Substitutions in a nanobody against a cyanobacterial DUF433 protein

A tryptophan on one of the helices of this DUF433 domain-containing protein marks the binding site, with other aromatic residues nearby and an arginine and an aspartate in the surrounding loops. The binder is a nanobody, numbered sequentially along its chain, as is the target. All structures and effects on binding here are a prediction model's estimates, not measurements.

Target sequence: MPPGEYQIVLVLEEKPLSKITQEKLIKKTSGVCGGNARIRETRIPIWTLVSFQKQGASQEELLRNYPFLTVEDLAAAWLYYEQNPEEIDQVIAEDN

Starting nanobody: EVQLVESGGGLVQAGGSLRLSCVASGIEVGFSKLAWYRQPPGNERDWVATISPIKTKYADSVKGRFTVSRDNAKNTLYLQMNSLEPEDTATYYCWDKMDNIWGQGTLVTVSS

Structure prediction before any mutation:
Amino acid sequence: MPPGEYQIVLVLEEKPLSKITQEKLIKKTSGVCGGNARIRETRIPIWTLVSFQKQGASQEELLRNYPFLTVEDLAAAWLYYEQNPEEIDQVIAEDN
Amino acid sequence: EVQLVESGGGLVQAGGSLRLSCVASGIEVGFSKLAWYRQPPGNERDWVATISPIKTKYADSVKGRFTVSRDNAKNTLYLQMNSLEPEDTATYYCWDKMDNIWGQGTLVTVSS
């Protein structure tokens, strides 16, 4: 996403899509999803969203096929991956 | 709470076909790492197949005969078993690897 588009999103939410939003949207819990980072209180691991993206799924396609996901969920997932590439890539590589 | 419920087991003659179902709740099968295992009478539980968002893998003993698939709308995992052999007789289990949750199992008996 270009930087200008972030400004529009931030204004609409009254708070920056930043550390606070990521902390609310991304959780790690021992015993849930193998302890992997997940979306909110769901059992949807970040690594699975990244794997779909790597296989060519667009954000629009993901939102259409999984209506319980939001644009904010996906934005948080992509930011998490950008900040933690080795963690996520390792989990994807360990998928056997 | 994650729950997995298998069904579709039964008695079938050698050479026949059977489709097992695993209905999930508390997870989304499209975002899960799920597996089929089987336990032959008097034996240990053996891996059959795994499906994840990335790939599907099969044990050598079932390749070409068994197919794993899922229906996200019904939140259900399937095991299509073709060309069944008496050695396929077992209780078949669905497993959520990431959460370490097992179903109750469904019995498949293949008569010679």

Each round makes substitutions in the baseline, the best binder so far, and is compared with it.

1. In CDR2, I54 packs against the target's W47, S51, I92 and D95, while K55 grazes target D95 and N96. What do I54->R and K55->G together do to affinity? They are predicted to lower it. R54 contacts only target I92, hydrogen bonding to its backbone, and G55 makes no lasting contact. Arginine probably suits this largely nonpolar patch less well, though either substitution could be responsible.

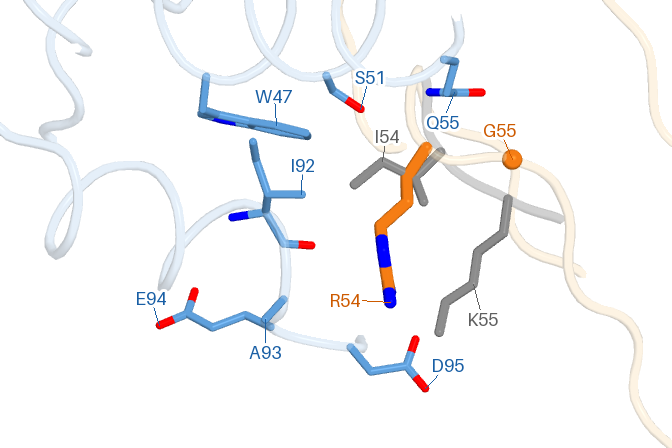
I54->R and K55->G near target W47, I92 and D95, with old side chains gray, new ones orange and target residues blue. Dashes in these pictures mark polar contacts in a single prediction; the text follows the consensus of the predictions, so the two can differ.

2. G26 in CDR1 brushes target R43. P53 in CDR2 rests on target W47, T48 and F52, and its backbone hydrogen bonds to target Q55. Would you expect G26->I with P53->V to loosen the binder's hold? Yes, the modelled hold loosens. Both positions keep their contacts, but neighboring I54 loses target W47, S51 and I92. That may be the cost, though neither substitution is tested alone.

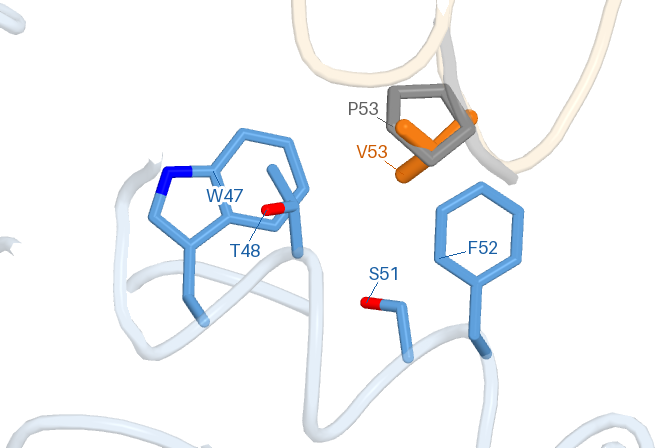
P53->V beside target W47, T48 and F52.

3. D99 in CDR3 packs and forms a salt bridge with target R43, and hydrogen bonds to the backbone of target C33. Consider D99->I. Does it raise, lower or preserve binding? Predicted binding falls sharply, and the model cannot place the binder reliably. Isoleucine can supply neither polar interaction, which likely explains the fall.

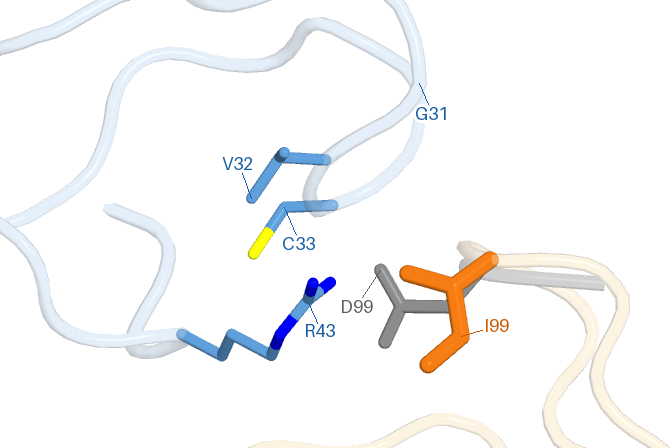
D99->I near target C33 and R43.

4. P53 still lies on target W47, T48 and F52, and D99 still pairs with target R43. What happens to affinity with P53->T and D99->E? Computed affinity rises, and this pair enters the baseline. T53 gives up target W47 but adds a hydrogen bond to target S51, while E99 keeps all of the aspartate's interactions. The new hydroxyl or the longer acid may help; their shares cannot be separated.

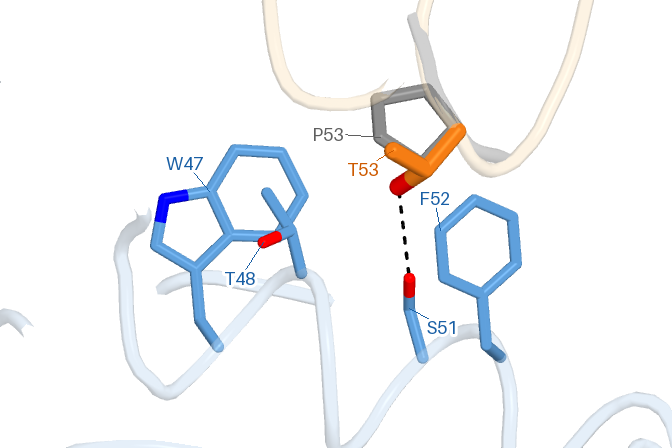
P53->T beside target W47, T48, S51 and F52.

5. K33 in CDR1 packs against target D95 and forms a salt bridge with it. Would you expect K33->H to weaken the grip? No, it is predicted to tighten it, and H33 joins the baseline. Histidine hydrogen bonds to target D95 and packs on target N96, while the binder's K55 trades its contact with N96 for a hydrogen bond to the D95 backbone. A compact polar ring seems to fit here better than a flexible charge.

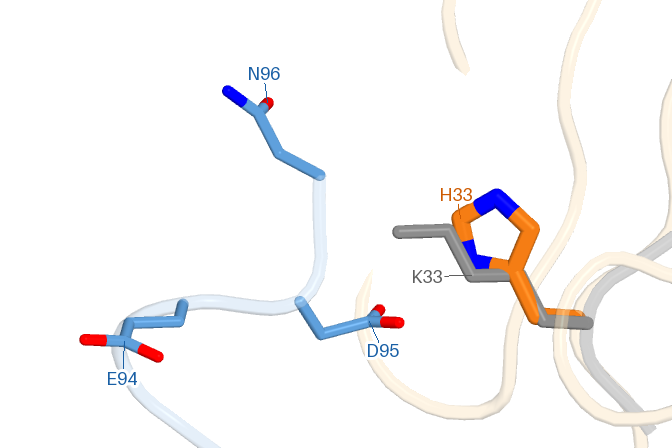
K33->H beside target E94, D95 and N96.

6. G26 lies at the edge of target R43, and S52 in CDR2 hydrogen bonds to target D95. Consider G26->E with S52->A. Does binding rise, fall or hold? It falls steeply in the model. The E26 backbone gains a hydrogen bond to target R43, but A52 cannot make serine's bond, and the binder's H33 and I54 lose some packing. The missing hydroxyl is a plausible cause, although it is not isolated.

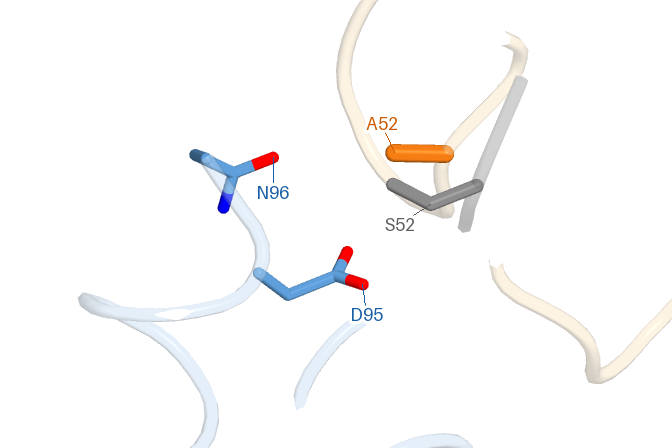
S52->A beside target D95 and N96.

7. F31 in CDR1 sits among target I44, T48, L49, F52, Y66 and F68. What does F31->T do to affinity? It greatly lowers the predicted affinity. T31 reaches only target Y66, and the binder shifts, pulling its V2 and I27 off target R43. Threonine is probably too small to fill this hydrophobic pocket.

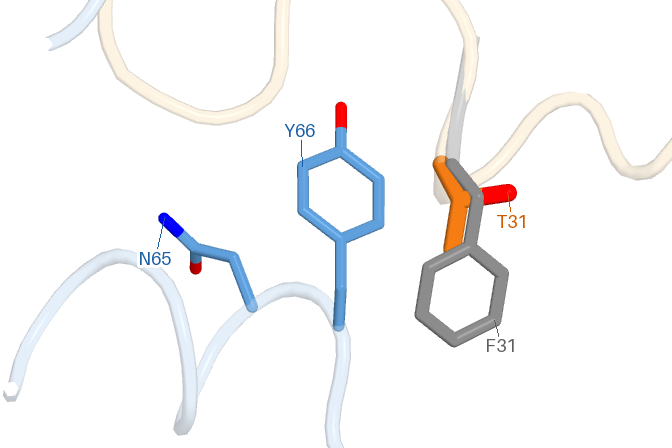
F31->T near target N65 and Y66.

8. The binder's K55 now hydrogen bonds to the backbone of target D95. Would you expect K55->A to loosen the hold? Yes, the computed hold is weaker. A55 only skims target Q55, and the binder moves, losing CDR1 contacts with target R43 and F68. The lysine's reach to D95 may help keep CDR2 in position.

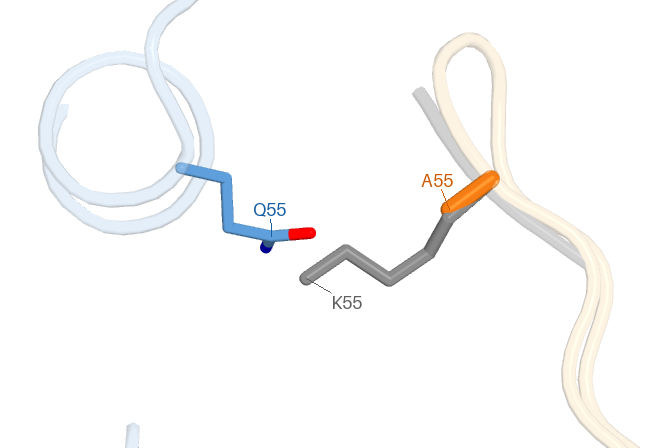
K55->A near target Q55.

9. F31 occupies the pocket lined by target I44, L49, F52, Y66 and F68. Consider F31->V. Does it raise, lower or preserve binding? It lowers modelled binding by a wide margin. Like threonine, valine keeps only target Y66 as the binder shifts. Being nonpolar is apparently not enough without the ring's size and shape.

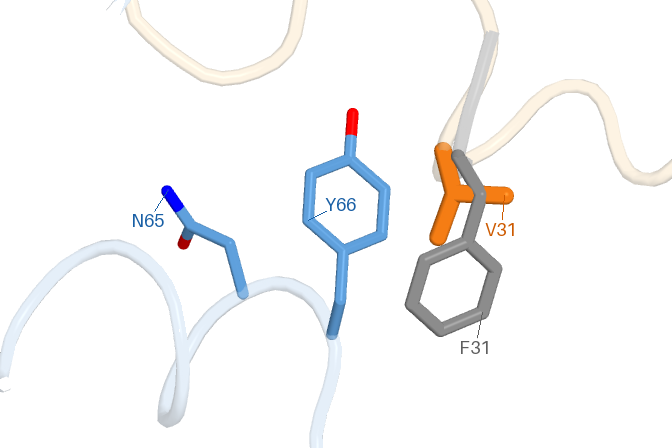
F31->V near target N65 and Y66.

10. E99 bridges to target R43 and hydrogen bonds to the target's C33 backbone. How does E99->M affect affinity? Predicted affinity drops heavily. The binder settles elsewhere, with M99 against target Y66 and F68. Methionine has roughly glutamate's length, so the missing carboxylate is the likely reason.

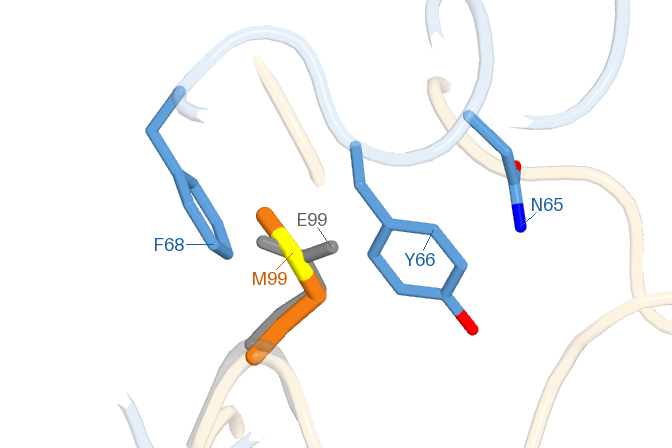
E99->M near target N65, Y66 and F68.

11. Besides its polar bonds, E99 packs against target R43. Would you expect E99->W to loosen the hold? Yes, the predicted hold is far weaker, and no dependable pose emerges. Tryptophan can stack on arginine in principle, but here that seems a poor replacement for an acid.

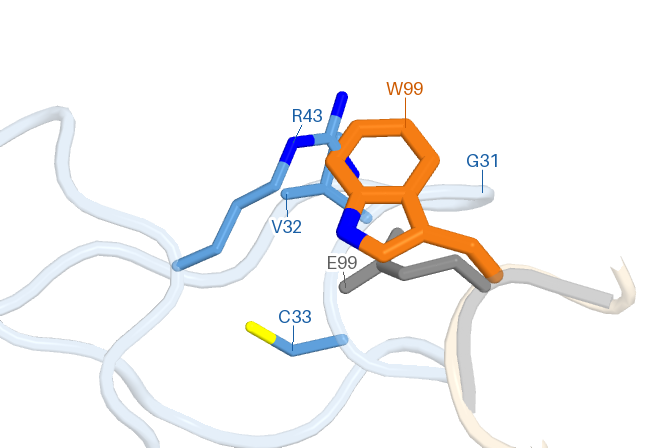
E99->W near target C33 and R43.

12. I54 lies against target W47, S51, I92 and D95. Consider I54->P. Does binding improve, decline or stay level? It declines greatly in the prediction. P54 makes just a glancing contact with target Q55, and the binder's T53 loses target T48 and S51. Proline lacks isoleucine's reach and may also distort the loop.

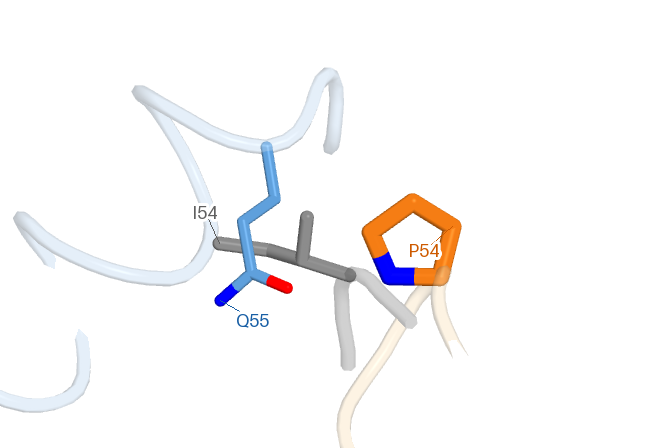
I54->P near target Q55.

13. The ring of F31 is surrounded by mostly hydrophobic target residues, including I44, L49 and F52. What does F31->D do to affinity? Computed affinity is much lower, with no trustworthy placement of the binder. Aspartate would leave the pocket underfilled and bury a charge without a partner.

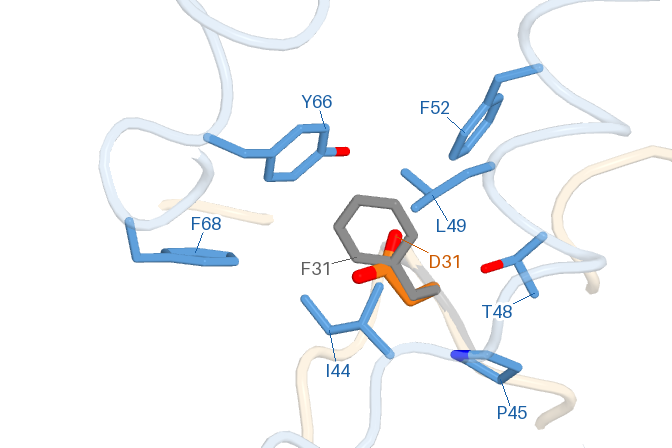
F31->D among target I44, L49, F52, Y66 and F68.

14. H33 contacts target D95 and N96. M98 in CDR3 packs on target C33, P45 and W47, and shares a backbone hydrogen bond with target G34. Would you expect H33->K with M98->F to weaken the grip? Yes, severely, according to the model. K33 regains its salt bridge, but F98 loses target P45 and G34. Round 5 already favors histidine over lysine, and a rigid ring may add to the cost by fitting less well than methionine.

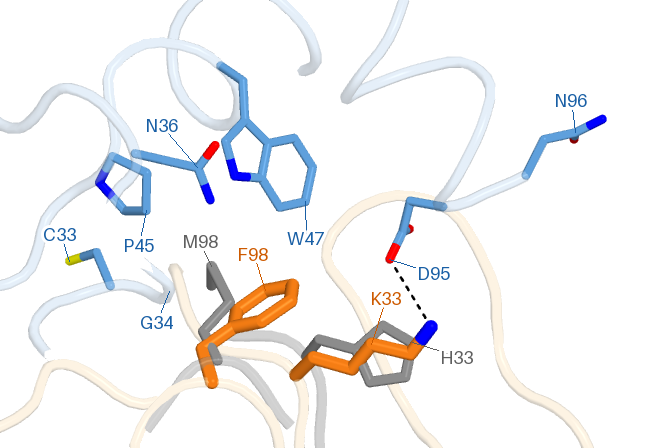
H33->K and M98->F near target C33, G34, P45, W47 and D95.

15. G26 scarcely meets target R43, and E28 in CDR1 packs on target F68. Consider G26->S with E28->D. Do they raise, lower or preserve binding? They lower predicted binding substantially. S26 remains peripheral, D28 has no stable partner, and the binder shifts, with F31 losing target I44. The shorter acid may fall short of F68, or the loop may need glycine's flexibility; the contacts do not settle which.

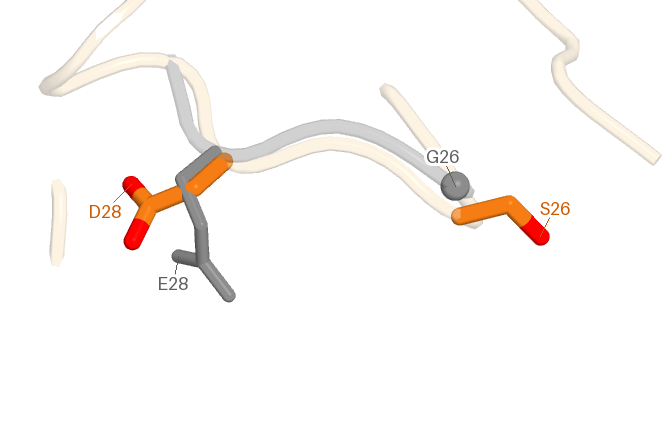
E28->D and G26->S, with no target residue near enough to draw.

16. F31 fills the pocket between target I44 and F68, and K55 bonds to the target's D95 backbone. What do F31->L and K55->E do to affinity? They are predicted to cut it sharply. The binder moves, leaving L31 on target Y66 and F68 alone, and E55 just grazing target Q55. Leucine probably underfills the pocket, and glutamate may be repelled by D95, so both could contribute.

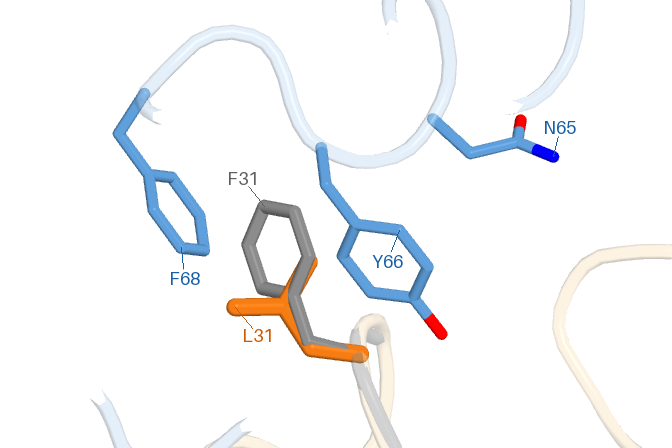
F31->L near target N65, Y66 and F68.

17. G30 in CDR1 lightly touches target F52 and Y66. Would you expect G30->A to loosen the hold? No, the modelled hold tightens, and A30 enters the baseline. Alanine packs on target Y66, although the binder's framework N72 loses its hydrogen bond to that tyrosine. The methyl group likely fills a small gap and may steady the loop.

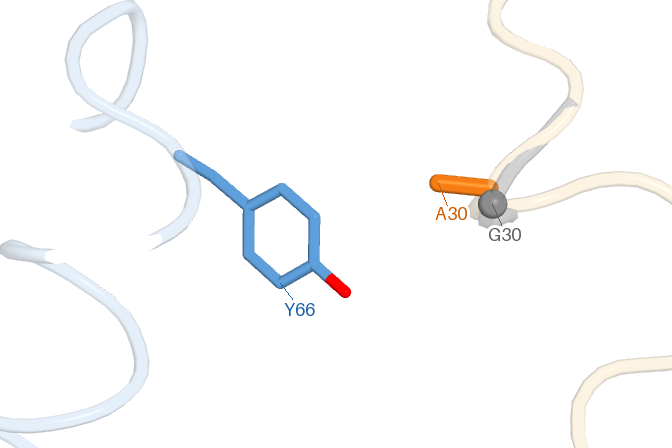
G30->A beside target Y66.

The best design carries G30->A, K33->H, P53->T and D99->E. It is predicted to bind far better than the starting nanobody, and its interface is modelled with confidence.

Final nanobody: EVQLVESGGGLVQAGGSLRLSCVASGIEVAFSHLAWYRQPPGNERDWVATISTIKTKYADSVKGRFTVSRDNAKNTLYLQMNSLEPEDTATYYCWDKMENIWGQGTLVTVSS

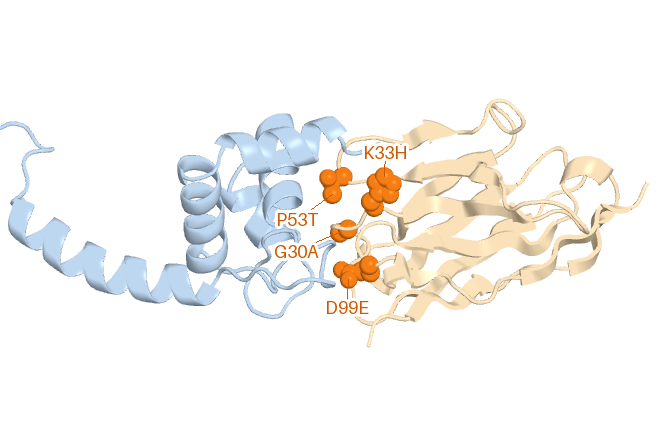
The final complex, with the target pale blue, the binder pale orange and side chains that differ from the start as orange spheres.

The predictions favor a binder with phenylalanine at 31 to fill the target's hydrophobic pocket, alanine at 30 against target Y66, and an acid at 99 to pair with target R43. Isoleucine at 54 and methionine at 98 provide nonpolar packing around target W47. Around target D95, the favored residues are hydrogen bond donors: histidine at 33, serine at 52 and lysine at 55. Threonine at 53 bonds to target S51, though its benefit appears only together with E99. The evidence for keeping G26, E28, S52 and M98 likewise comes only from paired substitutions.

The same predictions argue against smaller or charged residues at 31, uncharged replacements at 99, proline at 54 and trimming the lysine at 55.